A nanobody on an immunity protein 35 domain from Pseudomonas

The target is an immunity protein 35 domain-containing protein from Pseudomonas, and the sequence shown may be only one domain of it. The binder is a nanobody, a single antibody domain that reaches its target mainly through three loops, CDR1, CDR2 and CDR3. Every structure and every effect on binding described here was computed by a structure prediction model that scored the interface; nothing was measured.

Target sequence: MISFEESLDMVINHLSKSPMPLVITYSEGFPDGWLFCFNSKQYVETGDFSFQLVGNGPIFVDKDTGELHFFGTALPPKEYVEEYSLRKRDKK
Starting nanobody sequence: EVQLVESGGGLVQPGGSLRLSCAASGRHFDVYSMGWFRQAPGKGRELVASIRAYSGRTYYPDSVEGRFTISRDNAKRMVYLQMNSLRAEDTAVYYCAAEINGYSLSGPRYWGQGTQVTVSS

Predicted structure:
């Protein structure tokens, strides 16, 4: 089982691969892991809508497996996490 | 793990000033929004200043607006609270706190141990 700081480190590393600088804007804990939202650094720093990302779904880190999961933007993030957790239990 | 250590508290006369410091350890200080909370005896913790990661946008409740100023130094991993025109009702233990949330209803992830500020003539 991995820690929040390990999950944060993994997400920051993943985001650093983007040619556009990206920053985490929100995180939340759940029973099975942690959710991270992000946007462009320039949008976050300046409020300039020309740098605001759309379609940038949240990243979920499973605390048991350490795997990153990339959710969509069609539902509230908590609903994607619920779906993930239900599927995880069904596989057991 | 992030650790937060406050300093700079003490006894001061009404109308006086104090500057609190918060030293942070751990990785990725720059991703955390930082805040100062205070707790008077028998009361809950209340937010008195916050500063956003990246944008540096600040927030103050009406009770301290114009008297308190939060700032941060990412290179030194420090957060500061300049408190001016202190009043007896500012007497409390002051806590440094860190969070990633843009707006957090669950409260900060990390807390310091607190530093006492006493405003008394």
């Amino acid at each position: 089982m991995i820690s929040f700081e390990e999950s944060l480190d993994m997400v920051i590393n993943h985001l650093s691969k983007s040619p556009m600088p990206l920053v985490i804007t929100y995180s939340e804990g759940f029973p099975d892991g942690w959710l991270f939202c992000f946007n462009s650094k320039q949008y976050v720093e300046t409020g300039d809508f020309s740098f605001q990302l759309v379609g940038n779904g949240p990243i979920f880190v499973d605390k048991d497996t350490g795997e990153l999961h990339f959710f969509g933007t069609a539902l509230p993030p908590k609903e994607y996490v619920e779906e993930y957790s239900l599927r995880k239990r069904d596989k057991k | 793990e992030v650790q937060l250590v406050e300093s700079g508290g003490g006894l001061v006369q009404p109308g006086g000033s104090l500057r609190l410091s918060c030293a942070a350890s751990g990785r990725h200080f720059d991703v955390y929004s930082m805040g100062w909370f205070r707790q008077a005896p028998g009361k809950g913790r209340e937010l008195v200043a916050s500063i956003r990661a990246y944008s540096g946008r600040t927030y103050y409740p009406d009770s301290v607006e114009g008297r308190f100023t939060i700032s941060r130094d990412n290179a030194k991993r420090m957060v500061y609270l300049q408190m001016n025109s202190l009043r007896a009702e500012d007497t409390a233990v002051y806590y440094c706190a860190a969070e990633i949330n843009g707006y957090s209803l669950s409260g900060p992830r990390y807390w310091g141990q607190g530093t006492q500020v006493t405003v008394s003539s």

Residues are numbered sequentially along each chain, not by an antibody scheme. The site on the target combined helix and strand. Its helical residues included Phe4, Glu5, Leu8, Asp9 and Ile12, with Val44 and Glu45 further along the chain; its strand residues included Val23, Ile24, Thr25, Tyr26 and Ser27. It was therefore a greasy surface dotted with negative charge.

In the starting pose, three CDR1 residues of the binder faced the first helix. Arg27 formed a salt bridge with target Asp9, His28 packed against Leu8 and Ile12 and hydrogen-bonded to Asp9, and Tyr32 hydrogen-bonded to Glu5 while resting on Leu8. In CDR2, Tyr54 covered Val23 and Val44. In CDR3, Ile100 sat among Phe4, Leu8, Tyr26 and Ser27; Asn101 lay on Tyr26 and hydrogen-bonded to the backbone of Ser27; Arg109 packed on Phe4; and Tyr110 packed on Glu5 and hydrogen-bonded to it. This design was the first incumbent.

The Ser55Tyr + Gly102Leu + Tyr103Pro variant was built from the starting design. Toward the target, it was predicted to be neither stronger nor weaker, and the incumbent stayed. Ser55, in CDR2, had only grazed target Val44 and Glu45, whereas Tyr55 packed against Glu45. Positions 102 and 103, in CDR3, had no steady contact before or after. Elsewhere, binder Tyr32 gained packing on Phe4, while Ile100 lost its packing on Phe4 and Leu8. These gains and losses may have offset one another.

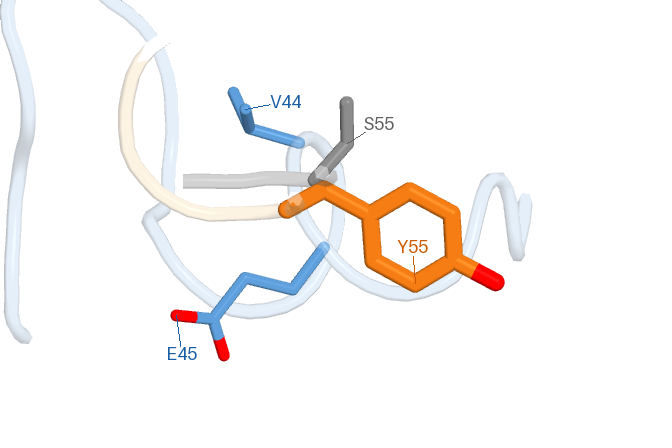
Close-up of Ser55Tyr, with the old side chain in gray, the new one in orange and target residues Val44 and Glu45 in blue. Each close-up shows one of several predicted models, with close polar atoms joined by dashes; some don't hold up in repeat predictions, and the text doesn't count them.

With Ser104Gly introduced, the predicted affinity of the binder for the target held steady, so the incumbent again stayed. Ser104, in CDR3, had no lasting contact with the target, and Gly104 came only marginally close to Tyr26. A replacement that removes a small side chain from a spot making no contact would be expected to matter little.

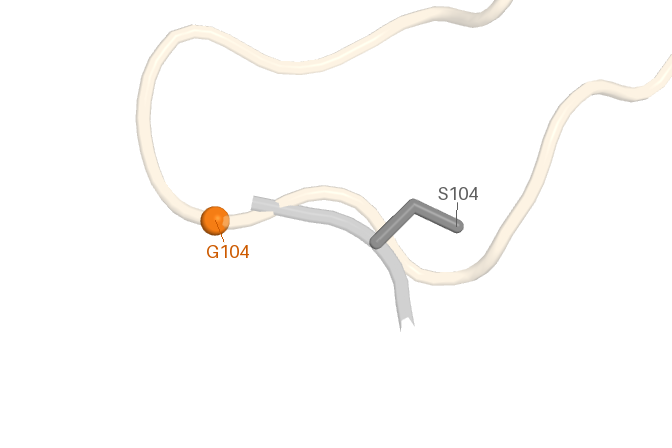
Close-up of Ser104Gly, with the old binder laid onto the new pose and no target residue close enough to be drawn.

Variant Arg27Lys + His28Ala + Tyr32Lys, scored against the target: a large predicted loss in affinity. The incumbent was kept. All three replacements fell in CDR1, where the incumbent had its salt bridge to Asp9, its packing on Leu8 and Ile12, and its hydrogen bond to Glu5. The model found no reliable placement for the variant, so its new contacts cannot be read. Lys27 kept the positive charge, but Ala28 was smaller and nonpolar and Lys32 had no aromatic ring, which probably left the helix poorly covered. The three effects cannot be separated.

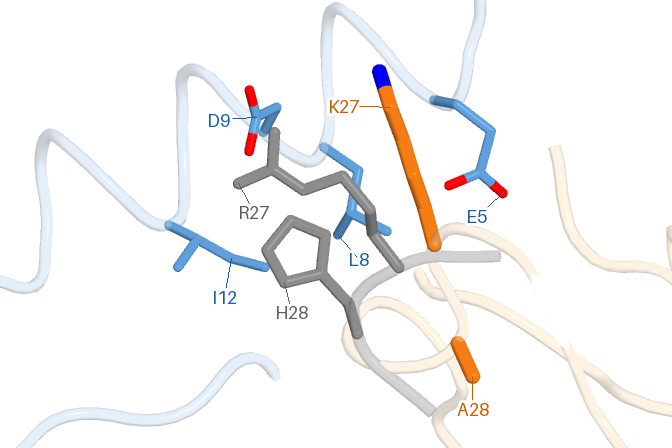
Close-up of His28Ala and Arg27Lys, with the variant laid onto the earlier design's pose and target residues Glu5, Leu8, Asp9 and Ile12 shown.

Arg27Ile + Tyr54Met: by prediction, a far worse binder, and the incumbent stood. Arg27 had paired with target Asp9, and Tyr54 had covered Val23 and Val44. The variant's pose could not be trusted. Isoleucine carries no charge to answer Asp9, which is a likely part of the loss; how much the exchange of tyrosine for methionine contributed is unknown.

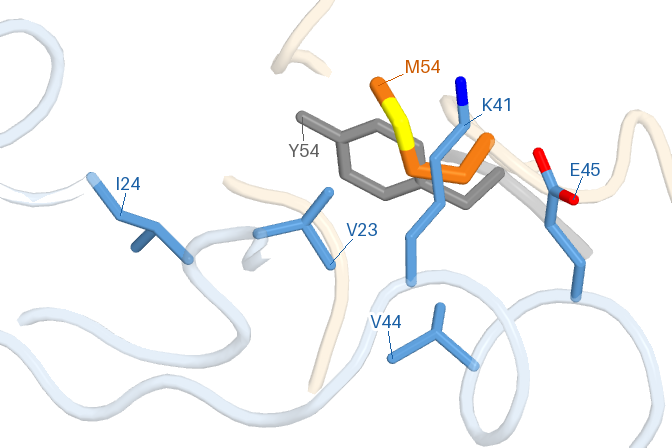
Close-up of Tyr54Met, with target residues Val23, Ile24, Lys41, Val44 and Glu45 shown.

Against the target, the Glu99Thr form was predicted to perform better than the incumbent, and it became the new incumbent. Residue 99, in CDR3, had no steady contact with the target either as glutamate or as threonine, so the contacts do not explain the gain. One possible reason is that the replacement removed a negative charge from a binder facing an acidic site.

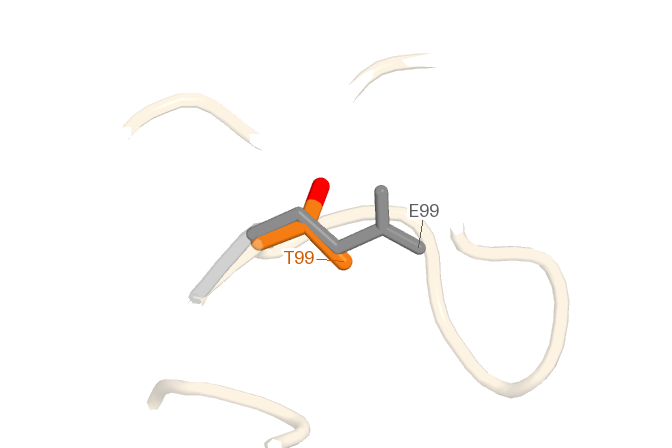
Close-up of Glu99Thr, where no target residue is close enough to be drawn.

The Tyr32Ile variant was built from this new incumbent, with Thr99 in place. Toward the target, it was predicted to be much the weaker binder, and it was set aside. Tyr32, in CDR1, had both hydrogen-bonded to Glu5 and packed on Leu8. Isoleucine could still offer a greasy surface to Leu8, but its side chain cannot hydrogen-bond to Glu5. That is the probable reason for the loss, although the model gave no dependable pose in which to check it. Here a single replacement carried the whole effect.

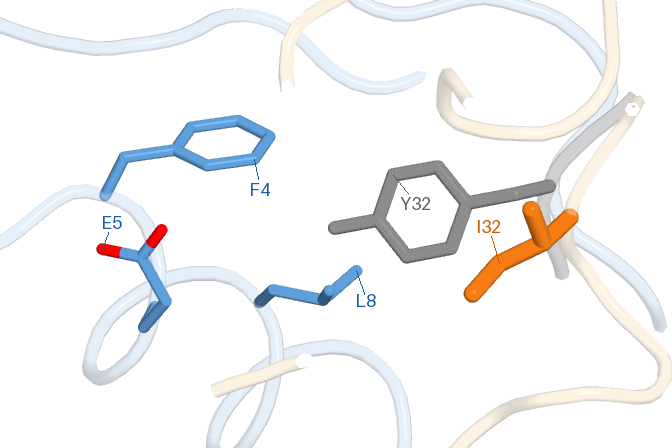
Close-up of Tyr32Ile, with target residues Phe4, Glu5 and Leu8 shown.

With Tyr110Arg introduced, the predicted affinity of the binder for the target fell, and the incumbent remained. Tyr110, near the end of CDR3, had hydrogen-bonded to Glu5. Arg110 might have been expected to suit that acidic residue, yet it came only slightly near Phe4. Binder Tyr32 lost its hydrogen bond to Glu5 as well, while the backbone of Glu1 gained one. The loss of both tyrosine contacts with Glu5 probably outweighed that single gain.

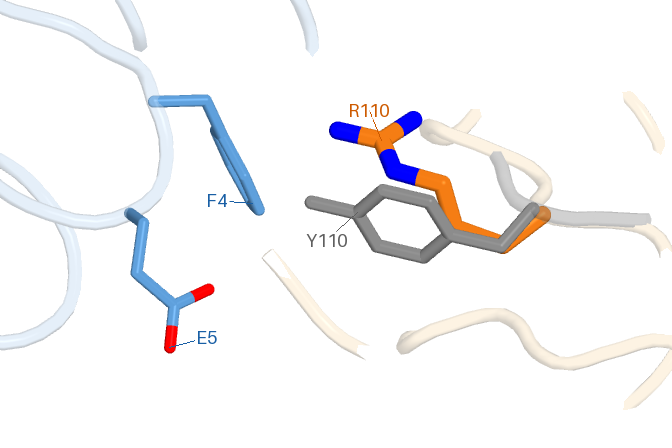
Close-up of Tyr110Arg, with target residues Phe4 and Glu5 shown.

Variant Tyr54Ser + Asn101Ser, scored against the target: a large predicted loss in affinity. The incumbent was retained. Tyr54 had lain over Val23 and Val44, and Asn101 over Tyr26. No trustworthy pose emerged for the variant. Serine is much smaller than tyrosine and more polar than a greasy patch favors, so Ser54 probably left the two valines exposed. The share due to Asn101Ser remains open.

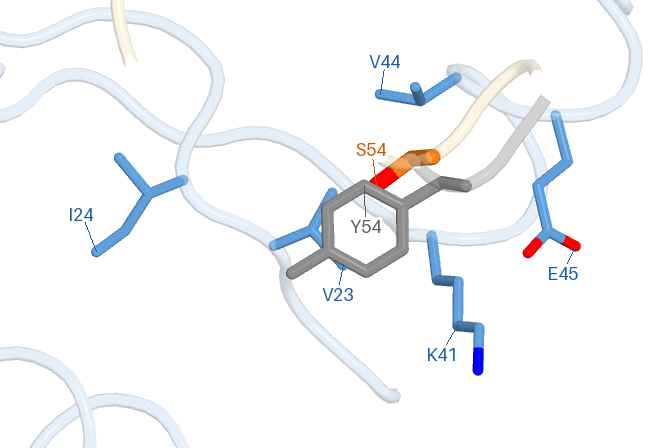
Close-up of Tyr54Ser, with target residues Val23, Ile24, Lys41, Val44 and Glu45 shown.

Tyr32Leu + Ile100Tyr: by prediction, a far worse binder, which left the incumbent in place. Tyr32 had served Glu5 and Leu8, while Ile100 had packed on Phe4, Leu8 and Tyr26. The model could not position the variant with confidence. Leucine, like isoleucine, cannot hydrogen-bond to Glu5 through its side chain, and tyrosine is bulkier than the isoleucine it replaced at position 100. Either change could have done the damage.

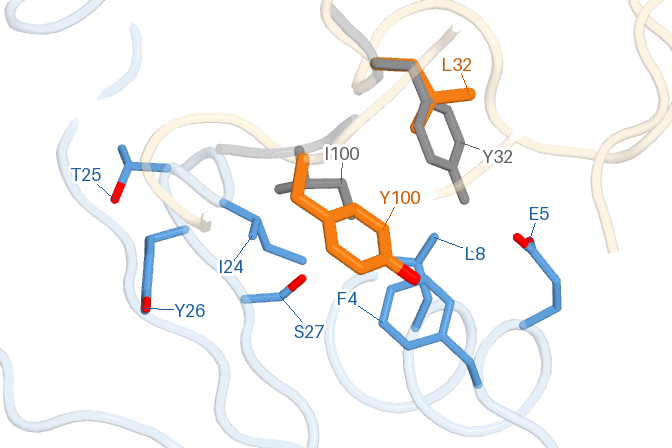
Close-up of Ile100Tyr and Tyr32Leu, with the variant laid onto the earlier design's pose and target residues Phe4, Glu5, Leu8, Ile24, Thr25, Tyr26 and Ser27 shown.

Against the target, the Tyr110Lys form was predicted to perform worse than the incumbent, which was kept. The hydrogen bond from Tyr110 to Glu5 vanished, and Lys110 found no steady partner. Tyr32 also lost its hydrogen bond to Glu5, and Arg109 its packing on Phe4. In exchange, the backbones of binder Glu1 and Arg27 hydrogen-bonded to Glu5, and Ile100 paired backbone to backbone with Ser27. As with arginine, positive charge at position 110 did not make up for the missing tyrosine, perhaps because the aromatic side chain suited this spot better.

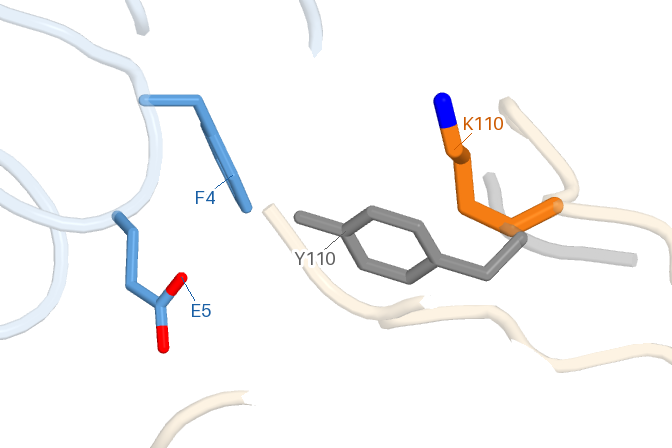
Close-up of Tyr110Lys, with target residues Phe4 and Glu5 shown.

The His28Ser + Ser55Lys + Asn101Thr variant was built from the same incumbent. Toward the target, it was predicted to be much the weaker binder, and it was not carried forward. It touched all three loops: His28 had met Leu8, Ile12 and Asp9, Ser55 had packed on Glu45, and Asn101 had lain on Tyr26. The resulting pose was too uncertain to interpret. Serine is too small to replace the cover histidine gave to Leu8 and Ile12, which may explain part of the loss. Any benefit of placing Lys55 opposite Glu45 could not be judged.

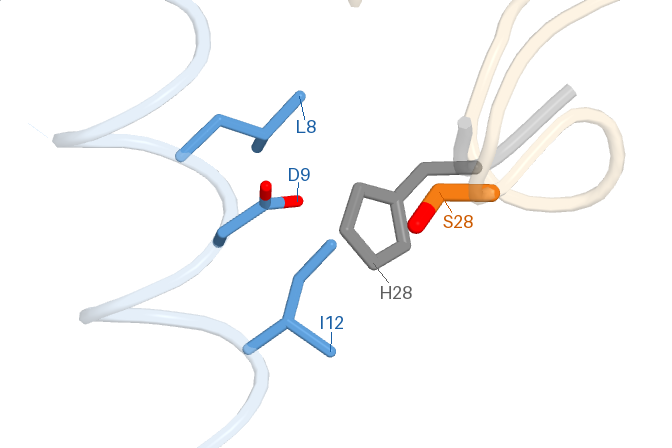
Close-up of His28Ser, with target residues Leu8, Asp9 and Ile12 shown.

With Arg27Ser + His28Val + Tyr110His introduced, the predicted affinity of the binder for the target fell sharply, and the incumbent stayed. This time the contacts could be compared. Ser27 kept a hydrogen bond to Asp9 but not the salt bridge. Val28 still packed on Leu8 and Ile12 but lost the hydrogen bond to Asp9. His110 merely approached Phe4, giving up the hydrogen bond to Glu5, and Arg109 no longer packed on Phe4. The shared pattern was a loss of polar contacts with the acidic residues, the likely cause, though no single replacement can be blamed.

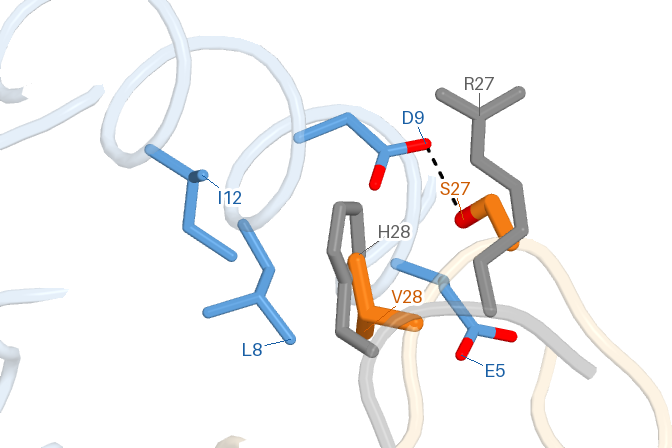
Close-up of His28Val and Arg27Ser, with target residues Glu5, Leu8, Asp9 and Ile12 shown.

Variant Ser33Thr + Gly102Val, scored against the target: a large predicted gain in affinity. It became the new incumbent. Position 33, in CDR1, had no steady contact before or after. At position 102, in CDR3, glycine had only brushed Thr25, whereas Val102 packed on Thr25 and Val44 and paired backbone to backbone with Thr25. Ile100 gained a similar backbone pairing with Ser27. On the debit side, Tyr32 lost its packing on Leu8, and binder Glu1 came close to Glu5, a like charge. The added greasy surface of valine probably helped, but Ser33Thr was not tested apart from it.

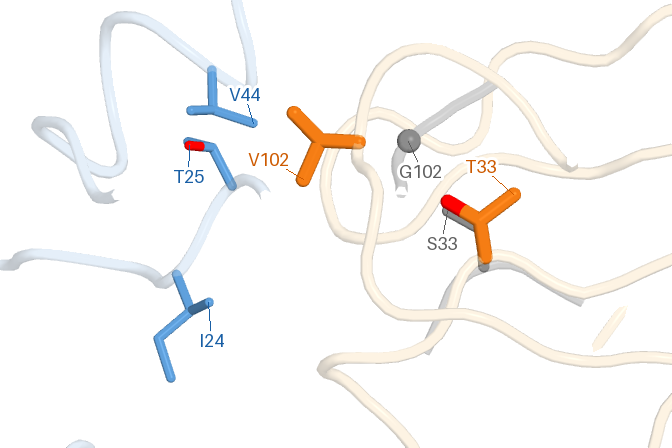
Close-up of Gly102Val and Ser33Thr, with target residues Ile24, Thr25 and Val44 shown.

Ser55Asn + Val102Pro: by prediction, a far worse binder than the new incumbent, which was retained. Asn55 packed on Glu45 just as serine had. Pro102 only skimmed Thr25, losing the backbone pairing and the packing on Thr25 and Val44. Ile100 also lost its packing on Ile24 and its backbone pairing with Ser27. Tyr32 regained Leu8, and the side chain of Asn101 hydrogen-bonded to the backbone of Ser27, but these did not compensate. Proline has no backbone N–H, which limits its backbone pairing and probably hurt here, although Ser55Asn was present too.

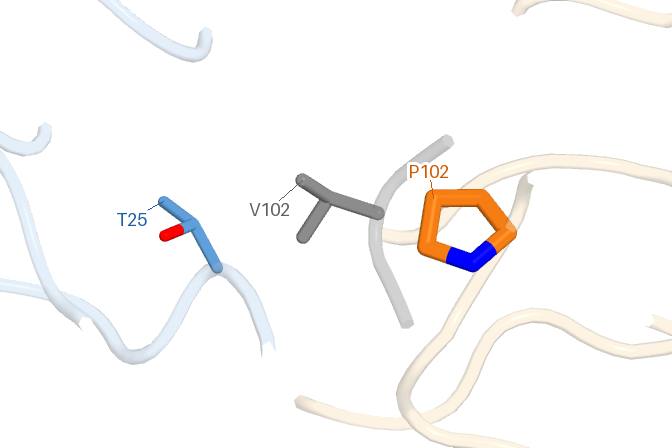
Close-up of Val102Pro, with the old binder laid onto the new pose and target residue Thr25 shown.

Against the target, the Ser55Thr + Ser104Gly + Gly107Glu form was predicted to perform better than the incumbent, and it took over that role. Thr55 packed on Glu45, as Ser55 had, while positions 104 and 107, both in CDR3, had no steady contact before or after. The visible gains lay elsewhere: Tyr32 packed on Leu8 again, and the side chain of Tyr54 hydrogen-bonded to the backbone of Ile24. How the three replacements produced them is not evident from the contacts, and none can be credited alone.

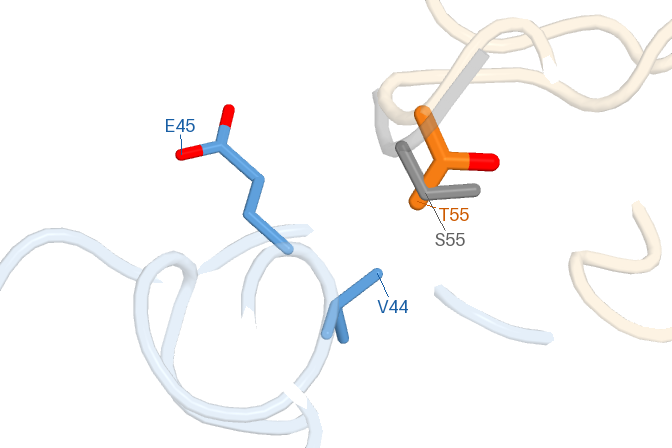
Close-up of Ser55Thr, with target residues Val44 and Glu45 shown.

The Tyr32Asp + Ile100Leu + Tyr103Ser variant was built from that latest incumbent. Toward the target, it was predicted to be much the weaker binder, and the incumbent held. Tyr32 had contacted Glu5 and Leu8, and Ile100 had reached Phe4, Leu8, Ile24, Tyr26 and Ser27; Tyr103 had no steady contact. The model offered no pose firm enough to read. Asp32 would bring negative charge toward Glu5, a probable source of repulsion, but the effect of Ile100Leu, a subtler change of shape, cannot be separated from it.

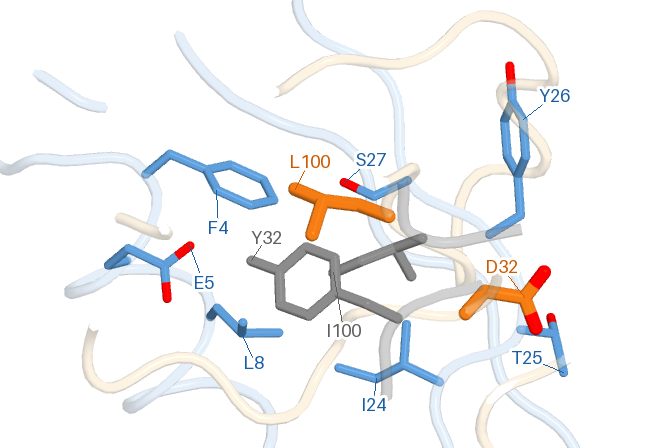
Close-up of Ile100Leu and Tyr32Asp, with the variant laid onto the earlier design's pose and target residues Phe4, Glu5, Leu8, Ile24, Thr25, Tyr26 and Ser27 shown.

With Thr55Tyr + Ile100Asn + Arg109Val introduced, the predicted affinity of the binder for the target fell steeply, and the incumbent was kept. Thr55 had packed on Glu45, Ile100 had filled its greasy surroundings, and Arg109 had packed on Phe4. The variant's placement was again unreliable. Asparagine is polar where isoleucine had met mostly nonpolar surface, a plausible cause, but the other two replacements may have contributed.

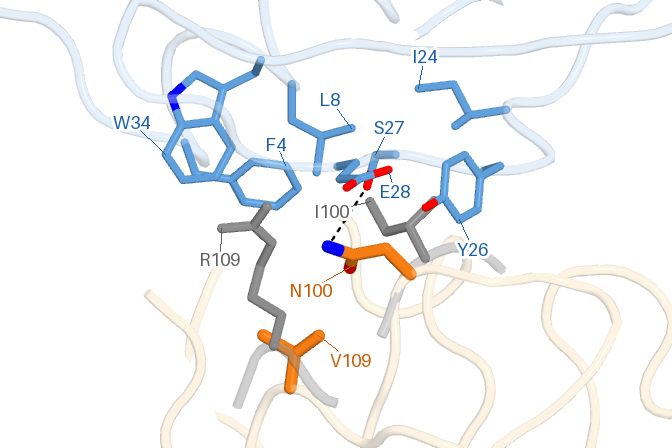
Close-up of Ile100Asn and Arg109Val, with target residues Phe4, Leu8, Ile24, Tyr26, Ser27, Glu28 and Trp34 shown.

The best design overall was therefore the Ser55Thr + Ser104Gly + Gly107Glu variant, which also carried Glu99Thr, Ser33Thr and Gly102Val from earlier rounds. It was predicted to bind far better than the starting design, in a pose the model held with confidence.

Final nanobody sequence: EVQLVESGGGLVQPGGSLRLSCAASGRHFDVYTMGWFRQAPGKGRELVASIRAYTGRTYYPDSVEGRFTISRDNAKRMVYLQMNSLRAEDTAVYYCAATINVYGLSEPRYWGQGTQVTVSS

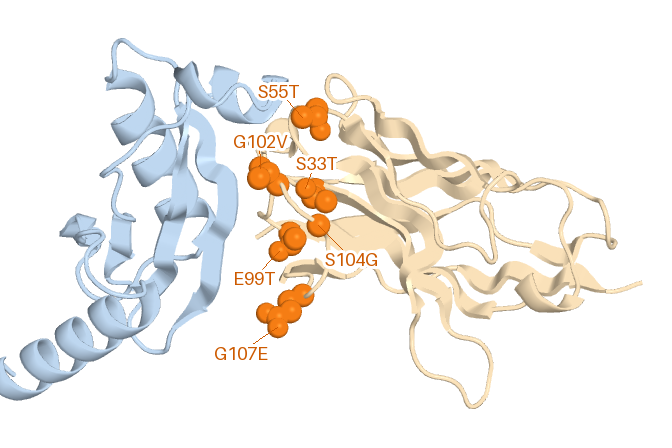
The whole final complex, with the target in pale blue, the binder in pale orange and the side chains that differ from the start as orange spheres.

What the predictions favor for this target is a binder that covers its greasy patches while answering its acidic residues. Tyr32 is the clearest requirement: isoleucine alone caused a large predicted loss, and lysine, leucine and aspartate all appeared in variants that fared as badly. It calls for an aromatic side chain that can also hydrogen-bond to Glu5. Tyr110 is similar, since arginine and lysine each lowered predicted affinity on their own; positive charge near Glu5 was no substitute.

The evidence is less direct at other positions, where replacements were tested only in company. It favors keeping Arg27 for Asp9, His28 for both Asp9 and the Leu8 and Ile12 surface, and Tyr54 over Val23 and Val44. Ile100 is best left as a greasy side chain of its present shape, since tyrosine, leucine and asparagine all came with large losses. Asn101 on Tyr26 and Arg109 on Phe4 also merit caution. At position 102, valine accompanied a large gain and proline a large loss, which suggests a compact greasy residue able to pair through its backbone with Thr25.

Position 55 looked more tolerant: serine, threonine, asparagine and tyrosine could all pack on Glu45, though their effects were never isolated. Position 104 accepted glycine without penalty. Glu99Thr is a reminder that a residue without target contacts can still matter to the prediction. What to avoid, above all, is trading the tyrosines that face Glu5 for side chains that are merely greasy or merely charged.